# A nanobody against a Methanosarcinales DUF5678 protein

## The starting design

The target is a DUF5678 domain-containing protein from a Methanosarcinales archaeon.

Target sequence: MNDLEWFKEHLAQLREKYASKLVAILNGEIIAVGDDLEEVARIIERKKRAGEIKGTPYTGRVGDDIAAVHIPSVYV

Starting nanobody: QVQLQESGGGLVQAGGSLRLSCAASGTIASLGPRGWYRQAPGKEREFVATIFRSGITKYADSVKGRFTISRDNAKNTVYLQMNSLKPEDTAVYYCAVLFPKPGSDDDEVDYWGQGTQVTVSS

Folding the sequences together gives this model.
């Protein structure tokens, strides 16, 4: 199951905890949460640089059905 | 709603072993790091171990080499294997579900179990 499918499957539960937030999902784990893309991208970048994660997370807004949000890969 | 139930505590002689289990209800508990903390009488609750869904683990220095955290995502359960137990390991052990704090690099504990007593006699 890819991370977009994971986000869809868990959307109701994400609403319970992170309503109106952006969440970043990588390999079925919530790795960052924030109010806007800049905030989430900063957390993702730091974790990549620290070697804590590898790959491109899916980032989605919790509160609508589906909002596909792409994080720039300039710092991968 | 997330509920956590610890089991496996008890009385054991110094040098002995125990294996704690923590079953979680609800699928959201499997979505982030899981951890173990402990609290001795008159002390603050302290970190013991964390396991991420990826399998990466972190341990407090006081337990490294003696304790092993593991998880079974299919059973929504985490375990703490405690070997070479010492009297100073005596505490109530709590399992925890962690989630990222919005806007932060760090996770925080959102759900605690009820605790299981571990008593290590000399």
């Amino acid at each position: 199951m890819n991370d977009l499918e994971w986000f869809k499957e868990h959307l109701a539960q994400l609403r319970e905890k992170y309503a109106s937030k952006l969440v970043a999902i990588l390999n079925g784990e919530i790795i960052a949460v924030g109010d806007d893309l800049e905030e989430v991208a900063r957390i993702i970048e730091r974790k990549k640089r620290a070697g804590e994660i590898k790959g491109t997370p899916y980032t989605g807004r919790v509160g609508d059905d589906i909002a596909a949000v792409h994080i720039p890969s300039v710092y991968v | 709603q997330v509920q956590l139930q610890e089991s496996g505590g008890g009385l054991v002689q110094a040098g002995g072993s125990l294996r704690l289990s923590c079953a979680a209800s609800g699928t959201i508990a499997s979505l982030g790091p899981r951890g173990w903390y402990r609290q001795a009488p008159g002390k603050e609750r302290e970190f013991v171990a964390t396991i991420f869904r990826s399998g990466i683990t972190k341990y407090a220095d006081s337990v490294k080499g003696r304790f092993t955290i593991s998880r079974d995502n299919a059973k929504n359960t985490v375990y703490l294997q405690m070997n070479s137990l010492k009297p100073e390991d005596t505490a109530v052990y709590y399992c925890a579900v962690l989630f990222p704090k919005p806007g932060s690099d760090d996770d925080e504990v959102d759900y605690w179990g009820q605790g299981t007593q571990v008593t290590v006699s000399s």

None of these nanobodies has been made or assayed, so all structures and binding effects are predictions. Numbering runs sequentially along each chain and follows no antibody scheme.

The starting design uses all three binding loops. In CDR1, Thr27 and Ile28 meet the target's Gln13, while Leu31 lies against its Trp6, His10 and Ile30. In CDR2, Phe52 and Arg53 cover target Glu29. CDR3 lays Phe99, Pro100 and Pro102 around target Tyr18, pairs the backbone of Gly103 with that of target Val33, and forms salt bridges from Asp105 to target Arg46 and from Asp110 to target Lys17.

Each trial makes substitutions in the parent, the best nanobody so far, and is judged against it.

## Along the target's strand residues

Trial 1 combines Ala29→Leu with Gly103→Asp, and predicted affinity falls. Binder position 29 has no steady contact before or after. Asp103 keeps the backbone bond to target Val33 and adds one to Asp35, but its negative charge sits close to the target's Asp35 and Glu39. Repulsion is a plausible cause, though the pair cannot be separated here.

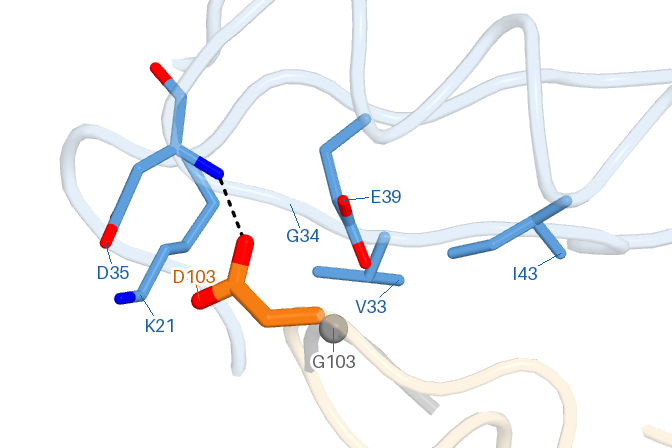
Gly103→Asp near target Val33, Asp35 and Glu39, with the old side chain gray, the new one orange and target residues blue. The close-ups each come from a single predicted structure, whose polar contacts are dashed; some don't hold up in repeat predictions, and the text doesn't count them.

With Phe52→Thr in trial 2, predicted affinity rises. The phenylalanine rested against target Glu29, which the threonine only grazes, and the binder's Ser54 gains a backbone hydrogen bond to that glutamate. Removing the ring may let CDR2 settle into a more polar fit. This variant becomes the parent.

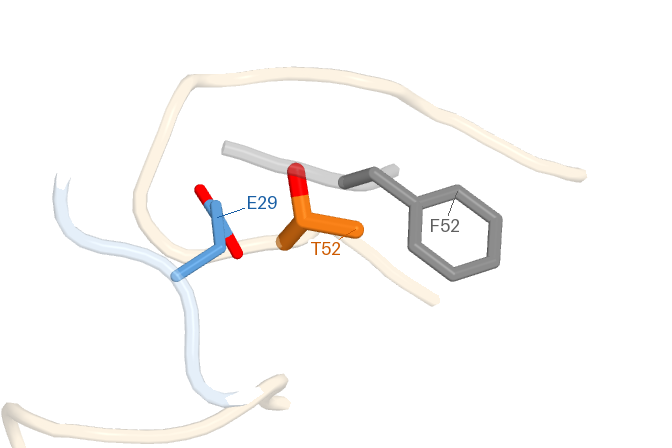
Phe52→Thr beside target Glu29.

Trial 3 makes Thr52→Ser and Pro100→Asp, and the variant is predicted to bind far worse. It cannot be placed reliably on the target. In the parent, Pro100 lies against target Ile30 and hydrogen-bonds through its backbone to Tyr18. A carboxylate seems ill suited to that nonpolar neighborhood, although Ser52 may contribute.

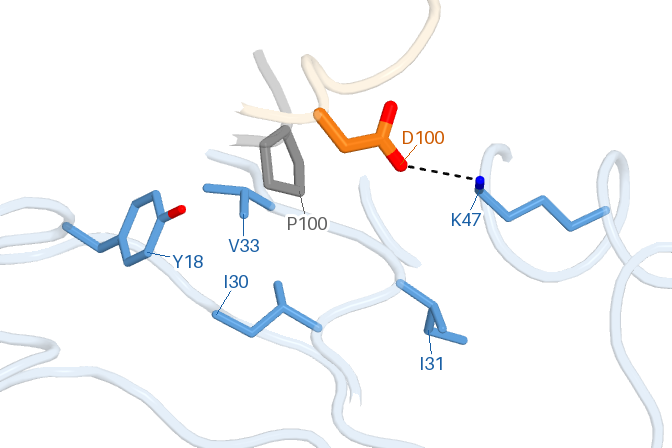
Pro100→Asp with target Tyr18, Ile30, Ile31, Val33 and Lys47.

Pro100→Ser comes alone in trial 4, and predicted affinity falls sharply. The binding position is again uncertain, so even an uncharged replacement is enough to upset it. Proline probably both supplies a nonpolar surface for target Ile30 and holds CDR3 in shape, which neither serine nor aspartate would do.

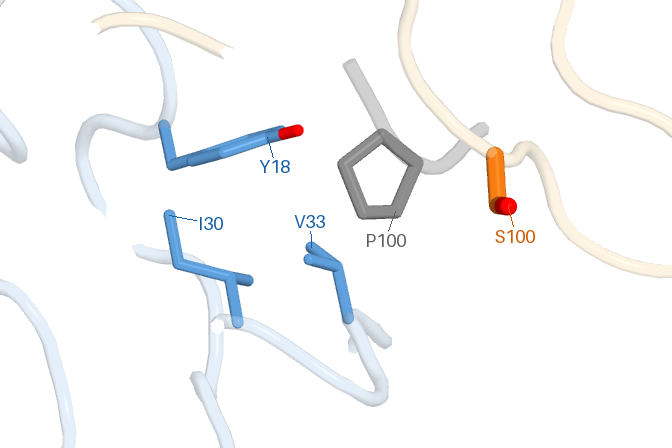
Pro100→Ser, laid onto the earlier design's pose, with target Tyr18, Ile30 and Val33.

## The Trp6 and Tyr18 patches and their surroundings

Trial 5 pairs Leu31→Lys with Phe99→Asn and is predicted to bind much worse. No dependable complex emerges. The parent's Leu31 covers target Trp6, His10 and Gln13, and its Phe99 covers target Lys17 and Tyr18. Both substitutions put polar groups where nonpolar ones were packed, so either could be responsible.

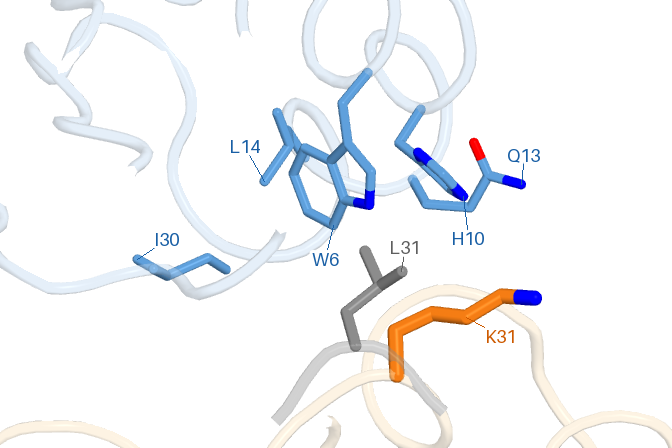
Leu31→Lys, laid onto the earlier design's pose, near target Trp6, His10 and Ile30.

Leu31→Ile and Asp105→Gly make up trial 6, where predicted affinity rises. Ile31 keeps leucine's contacts and also reaches target Ile30. Gly105 gives up the salt bridge to target Arg46, but the binder's Asp106 takes it over, and the backbones of Ser104 and Gly105 bond to target Arg46 and Lys47 respectively. The gain could come from closer CDR1 packing, a rearranged CDR3 or both. The two substitutions are carried forward.

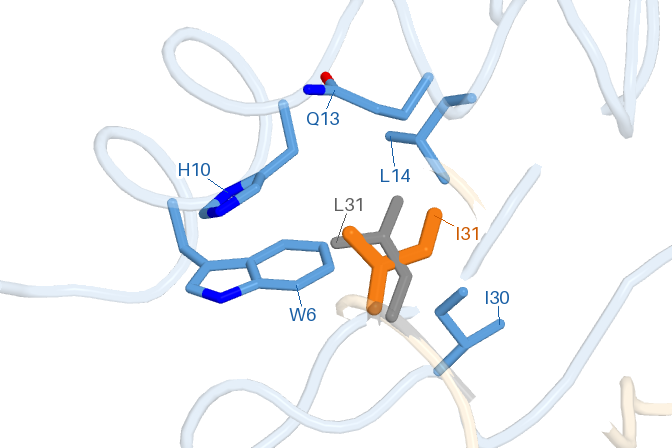
Leu31→Ile among target Trp6, His10, Gln13, Leu14 and Ile30.

In trial 7, Thr52→Arg and Gly103→Phe give a large fall in predicted affinity. Arg52 forms salt bridges with target Glu29 and Glu52, though it also approaches the like-charged Lys47. Phe103 keeps the backbone bond to target Val33 and lies over Gly34, Asp35 and Glu39, an acidic setting for a ring. Meanwhile the binder's Ile28 loses target Glu16 and Lys17, suggesting that the added bulk shifts the nanobody.

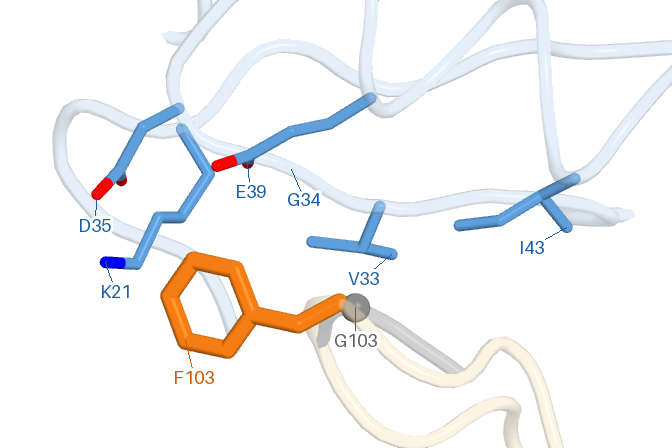
Gly103→Phe near target Val33, Gly34, Asp35 and Glu39.

The trial 8 variant, with Phe99→Pro and Asp106→Phe, is predicted to bind far worse. Its placement is too uncertain to read new contacts from. It removes both the ring that lay on target Lys17 and Tyr18 and the charge that paired with target Arg46, and either loss could matter.

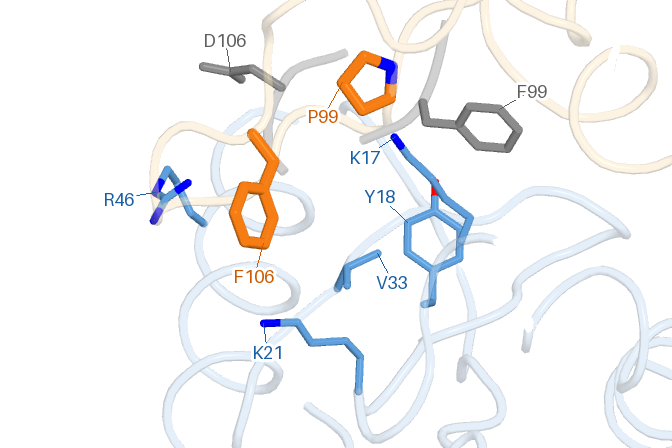
Phe99→Pro and Asp106→Phe with target Lys17, Tyr18 and Arg46.

## CDR2 and the CDR3 turn

Trial 9 introduces Thr52→Ile and Arg53→Lys, and predicted affinity falls. Both new side chains press against target Glu29. Lys53 keeps the backbone bond to it but lacks arginine's contact with target Trp6, and the binder's Ser54 loses a hydrogen bond to Glu29. As with the original phenylalanine, a nonpolar residue at binder position 52 may hinder polar contacts, but the lysine could equally be the cause.

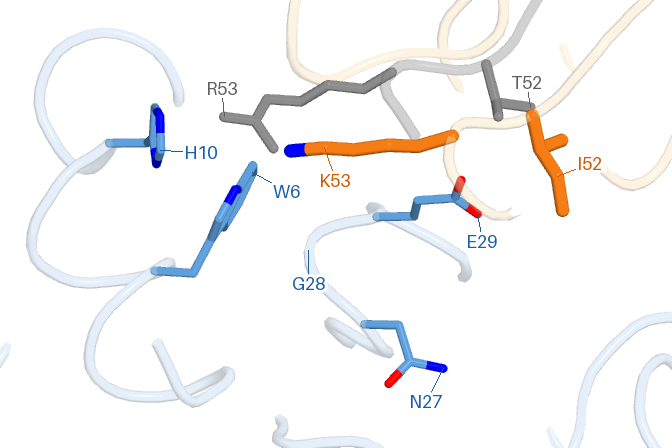
Arg53→Lys and Thr52→Ile near target Trp6, Gly28 and Glu29.

For Phe99→Tyr with Gly103→Trp, in trial 10, predicted affinity falls steeply. The variant finds no convincing position on the target. Tyrosine adds only a hydroxyl to the ring by target Tyr18, while tryptophan puts the largest side chain where the backbone pairs with target Val33. The second looks more disruptive, but neither is tried alone.

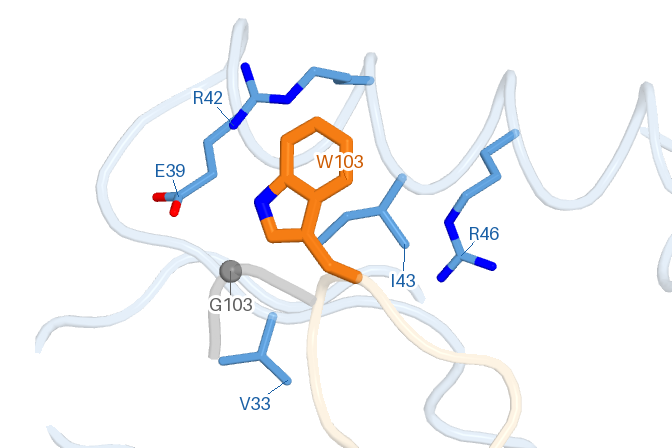
Gly103→Trp, laid onto the earlier design's pose, near target Val33, Glu39 and Arg46.

Trial 11 changes only Pro102→Tyr, and the nanobody is predicted to bind far worse. Tyrosine touches the same target residues as proline, namely Tyr18, Lys21 and Val33, so the contacts do not explain the result. Proline's compact shape or its restraint of the backbone may be what counts.

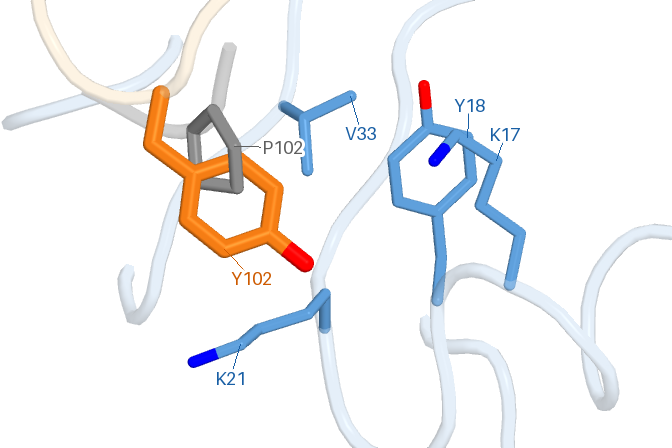
Pro102→Tyr against target Tyr18, Lys21 and Val33.

## The Gln13 helix and the Val33 backbone

Ile31→Tyr, in trial 12, lowers predicted affinity. The tyrosine keeps all of isoleucine's partners and adds a backbone bond to target Ile30. However, the binder's Thr27 loses target Gln13, and its Ile28 loses target Glu16. The larger ring appears to fit at the expense of the rest of CDR1.

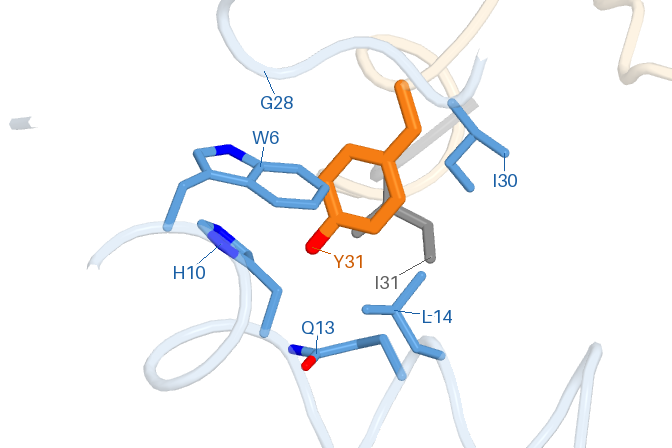
Ile31→Tyr among target Trp6, His10, Gln13 and Ile30.

Trial 13 makes Pro102→Gly, which is predicted to bind worse. The packing against target Tyr18 and Lys21 disappears, leaving only faint contact with Val33 and Glu39. The binder's Gly103 also trades its backbone bond to target Val33 for one to Glu39. With both a larger and a smaller replacement faring worse, proline seems to shape this turn as well as fill it.

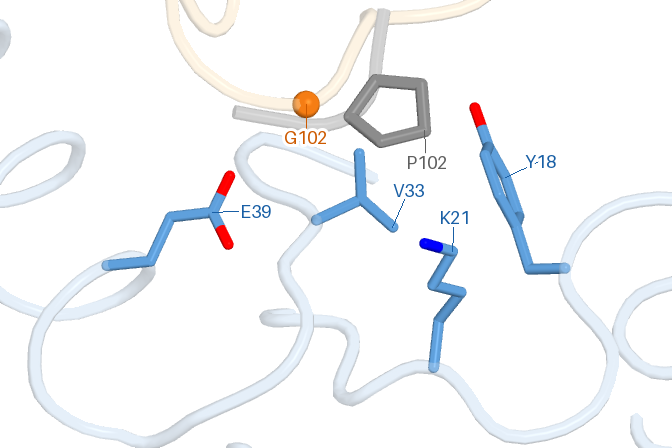
Pro102→Gly with target Tyr18, Lys21, Val33 and Glu39.

Predicted affinity falls with Ile28→Phe in trial 14. Isoleucine lay on target Glu16 and Lys17, and the ring extends that footprint to Gln13 and Leu14. Yet the binder's Thr27 loses its hydrogen bond to target Gln13, and its Arg53 leaves target Trp6. The wider footprint apparently does not repay the disturbance.

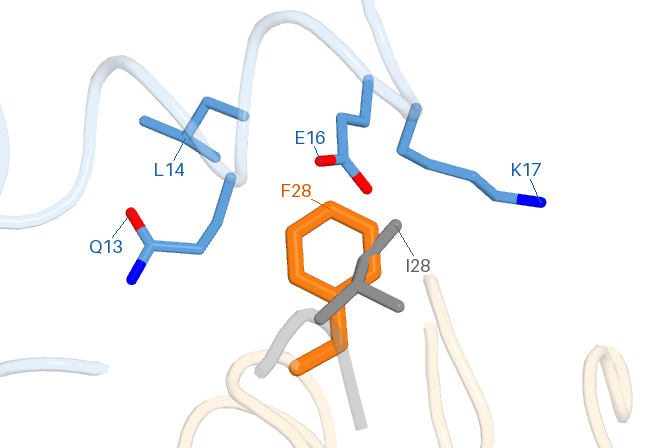
Ile28→Phe along target Gln13, Leu14, Glu16 and Lys17.

Trial 15 returns to Gly103→Asp, now by itself, and the variant is predicted to bind worse. The backbone bond to target Val33 gives way to one with Glu39, and the new carboxylate lies near that same acidic residue. Like charges also met in trial 1, which supports repulsion as part of the explanation.

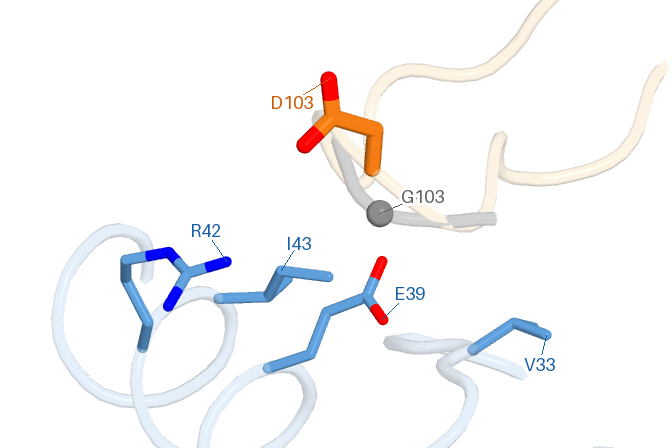
Gly103→Asp near target Val33, Glu39, Arg42 and Ile43.

Phe99→Asn joins Gly103→Lys in trial 16, and predicted affinity drops a long way. No trustworthy binding geometry is found. Lysine might be expected to suit the target's nearby acids, but any benefit is hidden. Asparagine removes the ring from target Lys17 and Tyr18, as it did in trial 5, and either substitution could account for the fall.

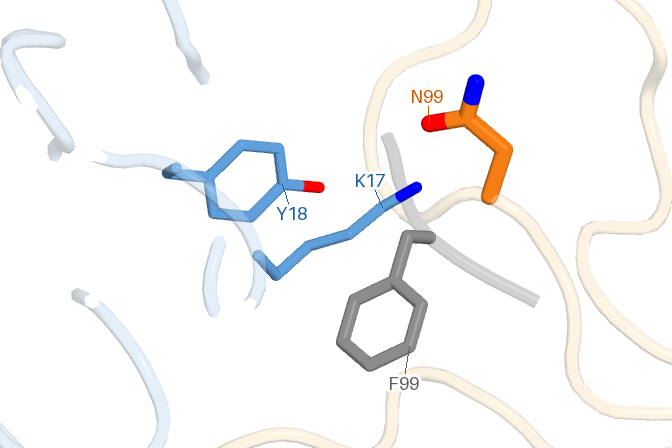
Phe99→Asn, laid onto the earlier design's pose, beside target Lys17 and Tyr18.

## Around Glu29 and Lys17

With Arg53→Thr and Gly103→Leu, trial 17 is predicted to bind much worse. Thr53 gives up target Trp6 but hydrogen-bonds to Gly28 and Glu29. Leu103 keeps the backbone bond to target Val33 while setting a nonpolar side chain against Glu39. In CDR1, Thr27 loses its bond to target Gln13 and Ile28 loses target Lys17.

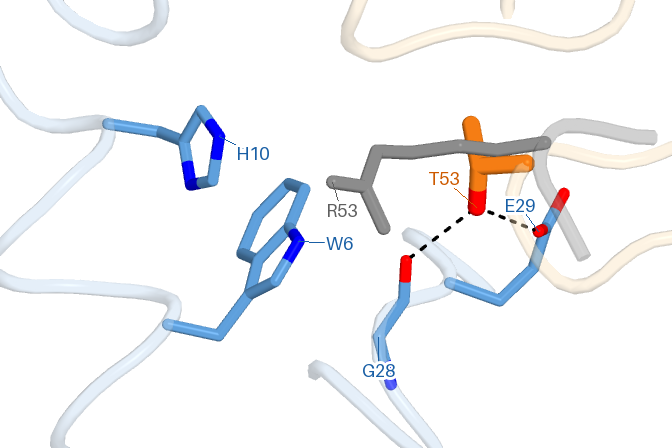
Arg53→Thr with target Trp6, His10, Gly28 and Glu29.

Trial 18 combines Thr27→Arg with Arg53→Thr, and predicted affinity is about unchanged, so the parent stays. Arg27 still lies on target Gln13, exchanging the hydrogen bond there for a salt bridge to Glu16. Thr53 makes the same bonds as in trial 17. That points toward Leu103 as the main cost in that trial, unless Arg27 is offsetting a penalty here.

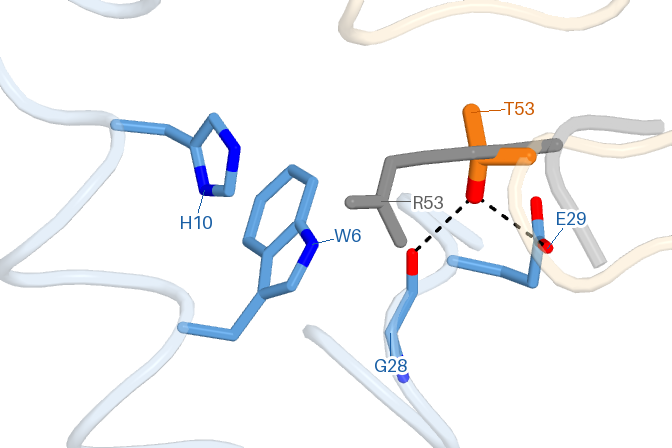
Arg53→Thr near target Gly28 and Glu29.

In trial 19, Pro33→Arg and Asp110→Ser raise predicted affinity, and both are kept. Pro33 had no steady contact, and Arg33 only brushes target Glu29, Ile30 and Ile31. Ser110 replaces the salt bridge to target Lys17 with a hydrogen bond. The binder's Ile31 gains target Leu14 and its Phe99 gains target Ile30, so the benefit may come indirectly through better seating. Neither substitution can be credited alone.

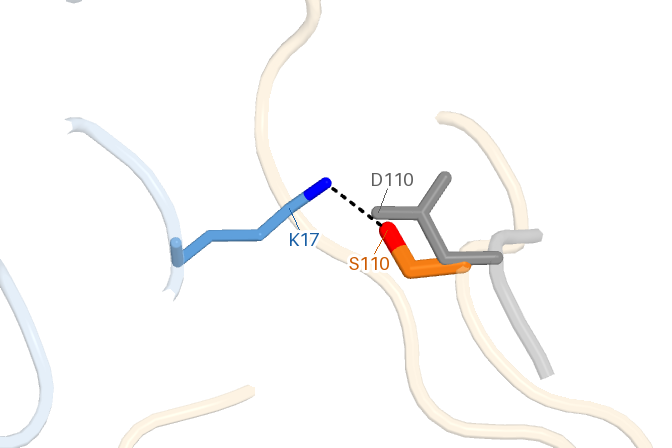
Asp110→Ser beside target Lys17.

## The complete interface

The best design is the trial 19 variant, carrying Leu31→Ile, Pro33→Arg, Phe52→Thr, Asp105→Gly and Asp110→Ser. It is predicted to bind far better than the starting nanobody, and its interface is modelled with confidence.

Final nanobody: QVQLQESGGGLVQAGGSLRLSCAASGTIASIGRRGWYRQAPGKEREFVATITRSGITKYADSVKGRFTISRDNAKNTVYLQMNSLKPEDTAVYYCAVLFPKPGSGDDEVSYWGQGTQVTVSS

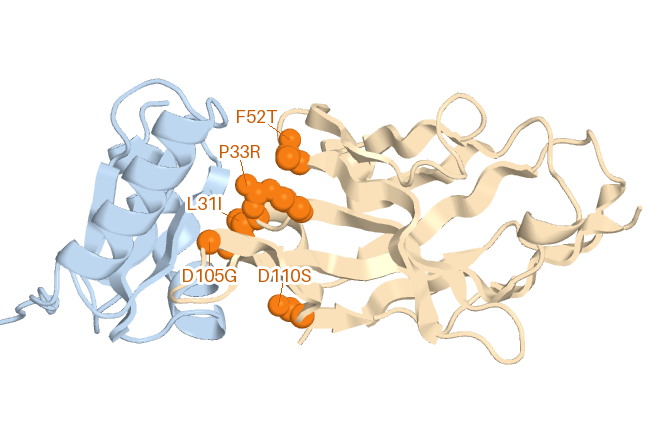
The final complex, with the target pale blue, the binder pale orange and side chains that differ from the start as orange spheres.

## What this target wants from a binder

The predictions favor a CDR3 that keeps Phe99, Pro100, Pro102 and Gly103 against the target's Lys17, Tyr18, Lys21, Ile30 and Val33. The evidence is clearest for the prolines, where single substitutions lower predicted affinity. Every variant that changes Phe99 fares far worse, though each also carries a second substitution. Binder position 103 does best as glycine, bonded to the target backbone. Avoid an acid there, and treat bulky residues as suspect.

In CDR1, the predictions favor isoleucine at position 31, over target Trp6, His10 and Leu14, and at position 28, along target Glu16 and Lys17. Aromatic rings at either position add contacts but displace those of neighboring residues. In CDR2, a small polar threonine at position 52 does better than phenylalanine, with Arg53 and Ser54 hydrogen-bonding to target Glu29.

The charged edges look more adaptable. The best design meets target Arg46 and Lys47 with backbone bonds and an Asp106 salt bridge, and target Lys17 with a neutral serine. Overall, the predictions favor compact packing and intact loop shape over bigger side chains or extra salt bridges.